Client: The target is an adenylate kinase isoenzyme 6 homolog: MPSVTRSDPNIIITGTPGVGKSTHCEALASKTGLHHLNINDVVKKHSIGEASNDGNDPNTKIVDEDRLLDVIENDLEDGGQIIDWHACDLFPPRQIDLVAVIRCDNQILYDRLKARGYGEKKLQENLDCEIMEVLVQEARDAYEGEMVVELRSEKAEDVDGNVERIEEWIRSWKRDNGKEGGVEAKGEGGKKDEDDPMFLHG

The starting design is a 79-residue minibinder: SIRERAEEFLAELRRRGRAIDVNGDDLDPGEDARNEALLAFLFRRKVNPILDANEELDEETEAIIEGYIEKFARIIRAR

The two are predicted to dock like this:
């Protein structure tokens, strides 16, 4: 009988570059102790990727998706991963418990990307993706609607509020999956009569 | 079938939209793949309604879908 053995959820935090997804991941990891799994760092560390063969952009690598999934397989099985990436639709849905799409007002995003020194073409391409809701639609295509939430982050205090909403969701998830308040090791011996006050002699 | 070719083309566009920039800004290495992500989104918006409205596709409709595949492929190559 397959069962979910993870005691902590796997959460995707995604968003258009510049909206603040890594800031949310860092804050959530700090408050919950869950692991910040930065996919771009994994790809770089393990040299996962192939140069584009089209010749139009030699500085861009296509991610070797099978290798990436192999590398993170045990992390996802263990649970408690805060998945930080600019995409969301690669991961097996059965291993994902929440998808948080960080959103930002178009003018604020423009100002942030401009301050980073983006050239006009790159800036407009990223802004167009946010305006057209590309990542929101990708998330809703890949995952059940109840799993996908949009969180706005336009002021510094929004990060704290958004993290608190995710923390509340984590507590609810643990309640719904019987993970709150205790963990019992699964062994071959099974459960025995113990001092548990809920057991009664019938 | 043209339905399968459209689905495969969309999957390829999405794969390109997940690419990373190895020499770019270390803050958000996926920033240069945003055009491909947008192209995947636009292609889906043009083609999926046609596929959803027609259980079977006649030659004219298939040619329209093939035209979209060629058009978007040219945009990628012209970069």
């Amino acid at each position: 009988m397959p069962s979910v053995t993870r005691s902590d959820p796997n959460i995707i935090i995604t968003g258009t570059p510049g909206v603040g997804k890594s800031t949310h991941c860092e804050a959530l990891a700090s408050k919950t102790g869950l692991h910040h799994l930065n996919i771009n760092d994994v790809v770089k560390k393990h040299s996962i990727g192939e140069a584009s063969n089209d010749g139009n952009d030699p500085n861009t690598k296509i991610v070797d998706e099978d290798r990436l999934l192999d590398v993170i397989e045990n992390d996802l099985e263990d649970g408690g991963q805060i998945i930080d990436w600019h995409a969301c639709d690669l991961f097996p849905p059965r291993q994902i418990d929440l998808v948080a799409v960080i959103r930002c007002d178009n003018q604020i995003l423009y100002d942030r990307l401009k301050a980073r020194g983006y050239g006009e073409k790159k800036l407009q391409e990223n802004l167009d993706c946010e305006i057209m809701e590309v990542l929101v639609q990708e998330a809703r295509d890949a995952y059940e609607g109840e799993m996908v939430v949009e969180l706005r982050s336009e002021k510094a205090e929004d990060v704290d509020g958004n993290v608190e909403r995710i923390e509340e969701w984590i507590r609810s998830w643990k309640r719904d999956n019987g993970k709150e308040g205790g963990v019992e090791a699964k062994g071959e011996g099974g459960k025995k009569d113990e001092d548990d006050p809920m057991f009664l002699h019938g | 079938s043209i339905r399968e070719r459209a689905e495969e083309f969309l999957a390829e566009l999405r794969r390109r939209g997940r690419a990373i920039d190895v020499n770019g800004d270390d803050l958000d290495p996926g920033e240069d793949a945003r055009n491909e992500a947008l192209l995947a989104f636009l292609f889906r918006r043009k083609v999926n309604p046609i596929l959803d409205a027609n259980e079977e596709l006649d030659e004219e409709t298939e040619a329209i879908i093939e035209g979209y595949i060629e058009k978007f492929a040219r945009i990628i190559r012209a970069r």

Where does it sit?

Consultant: A binder strand runs along target residues N59 to I62. The following loop lies near the target's basic K21, R116 and K122, and the second helix covers target P17, C129 and M132. All structures and effects on binding here are computed, not measured.

Client: Each variant builds on the best design so far, the incumbent. Is R to L at position 16 neutral for binding?

Consultant: No, it is predicted to be very detrimental. This first-helix arginine forms a salt bridge with target D54 and rests against I62. Leucine cannot pair charges, which may be why the variant has no reliable pose.

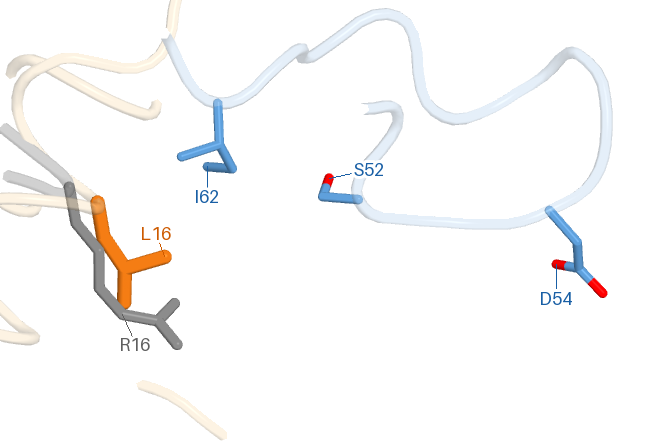
R to L at position 16 near target S52, D54 and I62, with the old side chain gray, the new orange and target residues blue. Each close-up shows one of several predicted models, with close polar atoms joined by dashes; the description keeps to bonds found in a majority of the models.

Client: After R to K at position 14, does the binder attach better?

Consultant: Yes, in the prediction, making this the incumbent. The first-helix arginine only grazes target D89 and D141, whereas lysine forms a salt bridge with D89. The charge is unchanged, so geometry probably matters.

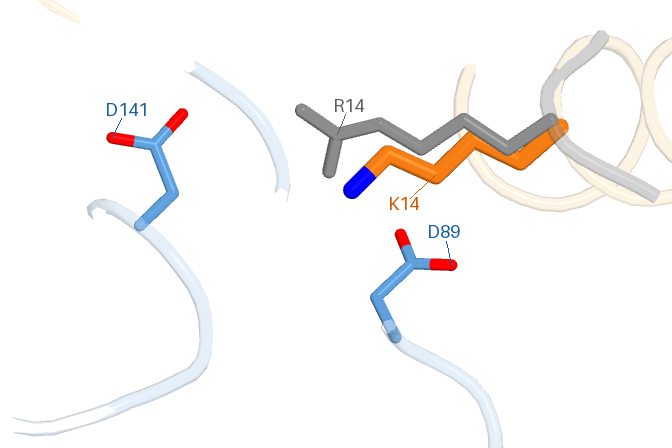
R to K at position 14, with target D89 and D141.

Client: How would you categorise R to H at position 18 plus N to K at position 35?

Consultant: As affinity-reducing, by prediction. In the loop before the strand, histidine trades salt bridges with target E65 and D89 for hydrogen bonds to V63 and D89. Position 35 touches target E125 either way. Lost charge pairing is plausible, but neither mutation is isolated.

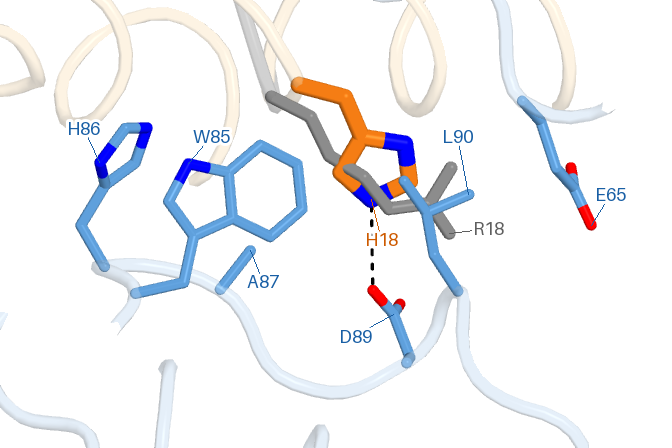
R to H at position 18, with target E65, W85 and D89.

Client: How does E to D at position 31 stack up against the incumbent?

Consultant: Far behind on modelled binding, with no dependable placement. This loop glutamate lies near the target's like-charged D57 and makes a backbone hydrogen bond to T60. Those contacts don't explain why shortening it costs so much.

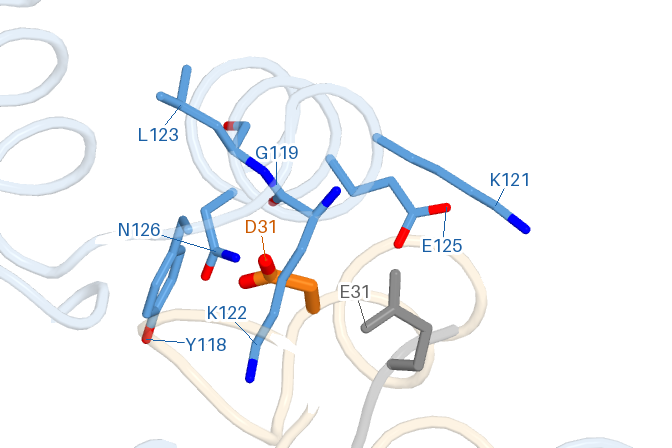
E to D at position 31, overlaid on the earlier pose, with target Y118, K121 and K122.

Client: Is R to P at position 15 a neutral mutation?

Consultant: No, expected binding falls sharply. Arginine leans on target I62, while the proline variant finds no convincing pose. Proline lacks a backbone NH and may distort the first helix.

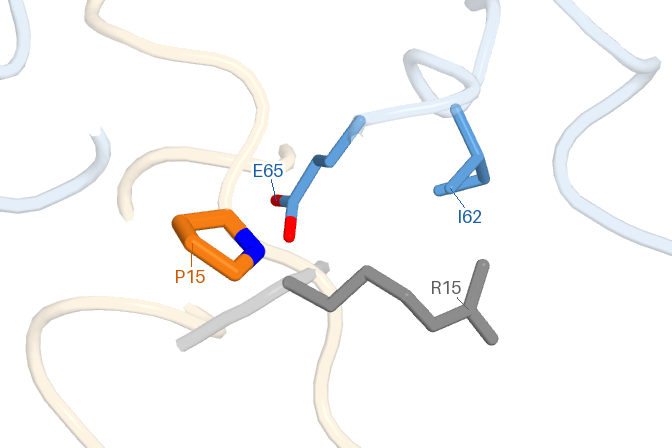
R to P at position 15, overlaid on the earlier pose, with target I62 and E65.

Client: Does A to E at position 19 improve attachment?

Consultant: No, it is predicted to attach far less well. The strand alanine sits against target I62, and with glutamate the binder's placement becomes uncertain. A larger, charged group probably fits poorly against that hydrophobic neighbour.

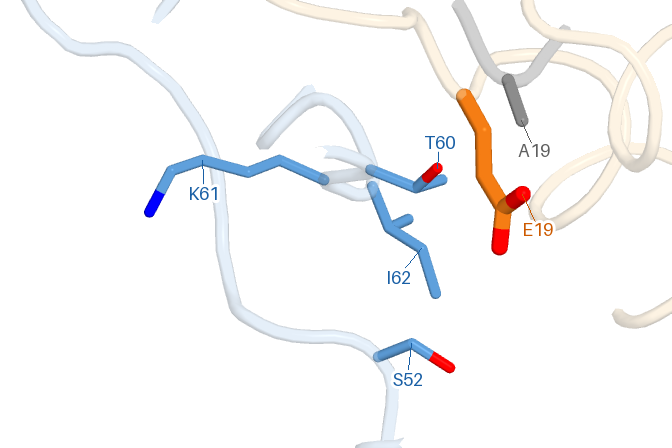
A to E at position 19, with target T60, K61 and I62.

Client: What category fits R to N at position 18 with D to T at position 21?

Consultant: Predicted affinity-reducing. Asparagine gives up the salt bridges to target E65 and D89 and only skims W85. Strand position 21 makes little contact before or after. Either mutation could be responsible.

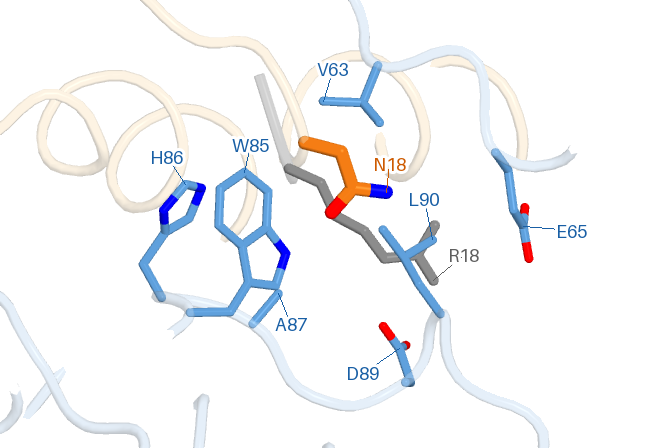
R to N at position 18, with target E65, W85 and D89.

Client: Where does R to A at position 16 plus D to E at position 32 rank?

Consultant: Far behind in computed binding, without a trustworthy pose. In the incumbent, R16 only brushes target S52 and I62, while loop residue D32 pairs with target K121 close to the acidic E125. The two effects can't be separated.

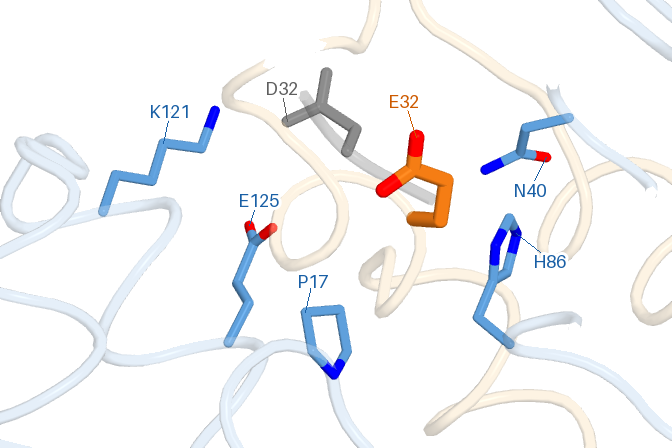
D to E at position 32, overlaid on the earlier pose, with target K121 and E125.

Client: Is L to D at position 27 neutral?

Consultant: No, it is predicted to be beneficial and becomes the incumbent. The loop leucine lies against target N40 and K44. Aspartate instead sits by target P17 and forms salt bridges with K21 and R116, suggesting that this basic patch rewards an acid.

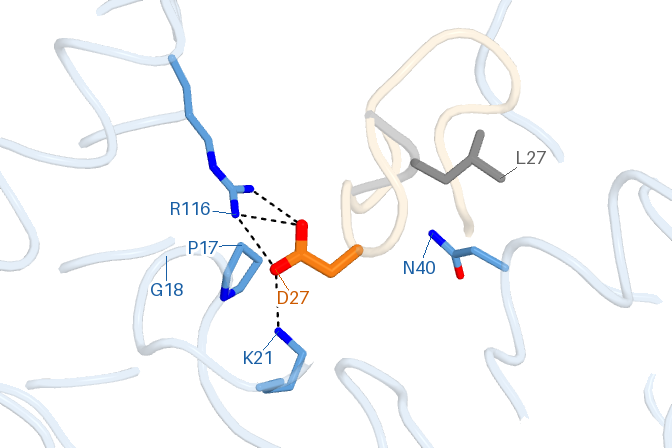
L to D at position 27, the old binder overlaid on the new pose, with target P17, K21 and R116.

Client: Does the binder hold on better with R to M at position 34?

Consultant: Yes, as modelled, and the mutation carries forward. This second-helix arginine contacts target E125 and N126, whereas methionine nestles against P17, H86, N126 and C129. An uncharged, flexible side chain probably suits that partly nonpolar surface.

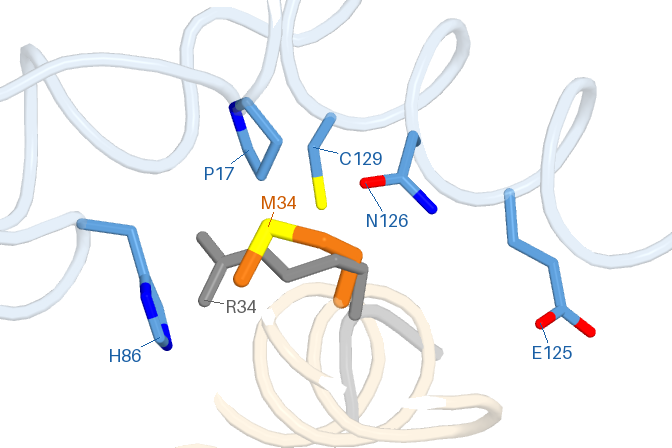
R to M at position 34, with target P17, H86, N126 and C129.

Client: How would you class N to F at position 35 with E to Y at position 36?

Consultant: Predicted affinity-enhancing, so both second-helix mutations join the incumbent. Phenylalanine keeps asparagine's contact with target E125, and tyrosine grazes target D54 where glutamate has no steady partner. Binder D32 also loses its like-charge approach to target E125. Neither mutation can take sole credit.

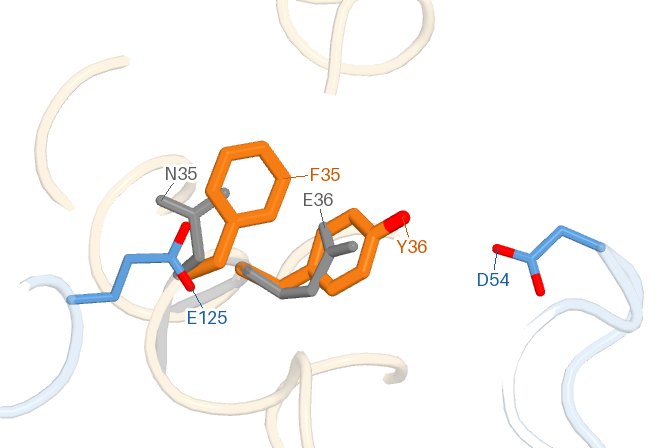
N to F at position 35 and E to Y at position 36, with target D54 and E125.

Client: How does D to I at position 21 compare?

Consultant: It trails the incumbent on predicted binding. Both residues touch the target only lightly, around K44 and N59. The cost may be indirect: among other shifts, binder R18 loses its backbone bond to target V63, and binder I20 leaves target W85.

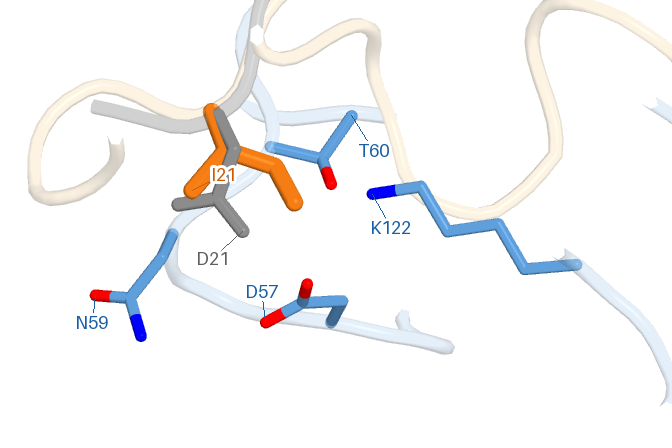
D to I at position 21, with target D57, N59, T60 and K122.

Client: Is R to N at position 18 neutral on its own?

Consultant: Yes, about neutral in the prediction, so the incumbent stays. Asparagine loses the salt bridges to target E65 and D89 but keeps the backbone bond to V63 and packing against W85. In this background, those bridges appear dispensable.

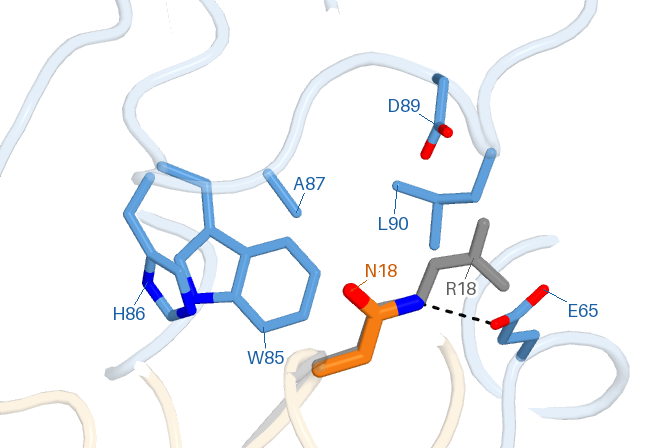
R to N at position 18, with target E65, W85 and D89.

Client: Does G to S at position 30 make it attach better?

Consultant: No, it is expected to attach less well. The loop glycine hardly meets target T60 and K122. Serine presses against T60, while the contacts from binder R18 to target V63 and binder I20 to target W85 disappear. A side chain here may nudge the binder aside.

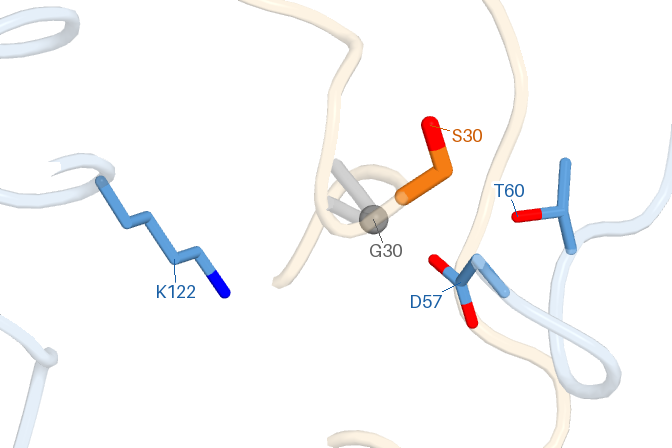
G to S at position 30, with target D57, T60 and K122.

Client: And the category for G to Y at position 30?

Consultant: Strongly affinity-reducing, as computed. Tyrosine also meets target T60 and loses the same contacts, and binder I20 leaves target N40 too. That fits a spot with little room.

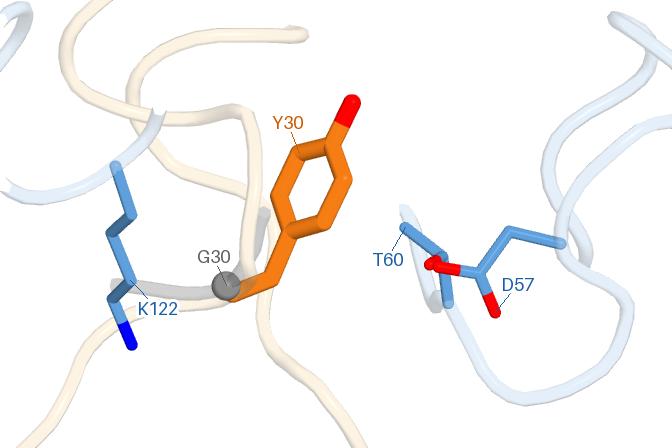
G to Y at position 30, with target D57, T60 and K122.

Client: How does I to V at position 20 stack up?

Consultant: Roughly level on predicted binding, so isoleucine stays. Valine loses contact with target K44 but retains N40, V43, W85 and backbone pairing with K61, which apparently suffices for the strand.

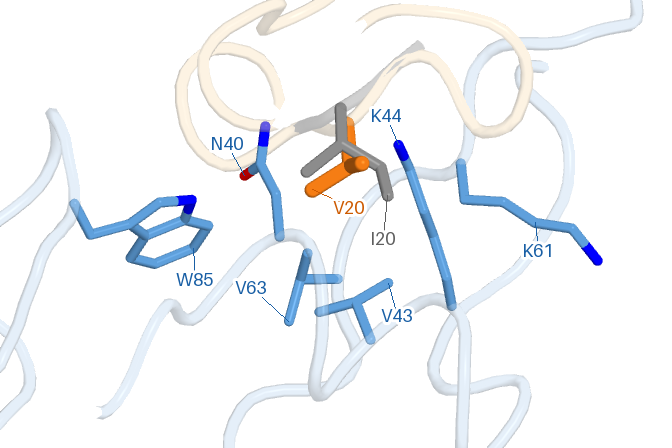
I to V at position 20, with target N40, V43, K44 and W85.

Client: Is R to Y at position 15 with R to W at position 18 neutral?

Consultant: No, it is predicted to be detrimental. Tyrosine still rests on target I62. Tryptophan keeps target V63 and W85 and adds L90, but replaces the salt bridges with a hydrogen bond to D89. Binder D26 also loses its bond to target S22. These contacts don't single out a cause.

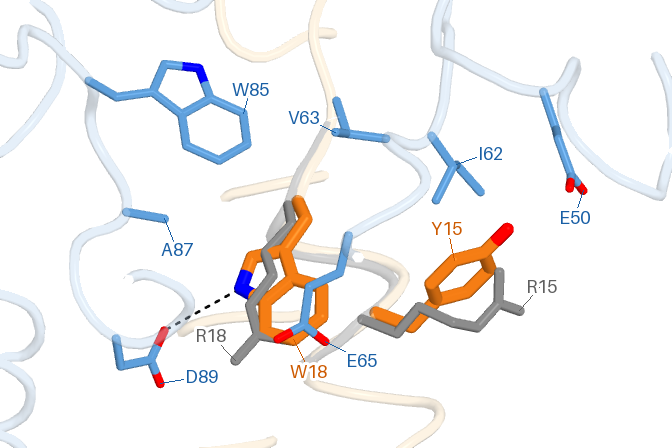
R to W at position 18 and R to Y at position 15, with target I62, E65, W85 and D89.

Client: Which design is best overall?

Consultant: The one carrying K14, D27, M34, F35 and Y36, predicted to bind far better than the start, with a confidently modelled interface: SIRERAEEFLAELKRRGRAIDVNGDDDDPGEDAMFYALLAFLFRRKVNPILDANEELDEETEAIIEGYIEKFARIIRAR

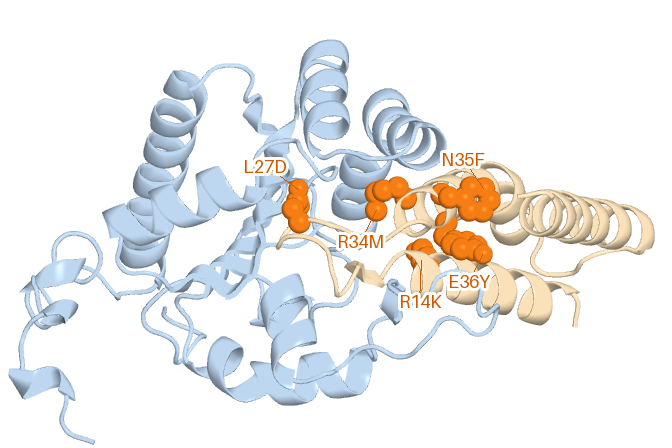
The final complex, with the target pale blue, the binder pale orange and side chains differing from the start as orange spheres.

Client: What does this target want from a binder?

Consultant: The predictions favor lysine at 14 for target D89, an acid at 27 for target K21 and R116, and methionine at 34 against target P17 and C129. Aromatics at 35 and 36 are favored as a pair. Binder L38 and F41 cover target M132, though no variant tests them.

Along the strand, the predictions favor backbone pairing with target N59, K61 and V63, with isoleucine or valine at 20. Position 18 accepts arginine or asparagine when its contacts with target V63 and W85 hold.

They also favor keeping binder R15, R16, A19, D21, G30 and E31. Avoid proline at 15, leucine at 16, glutamate at 19, isoleucine at 21, added bulk at 30 and a shorter acid at 31.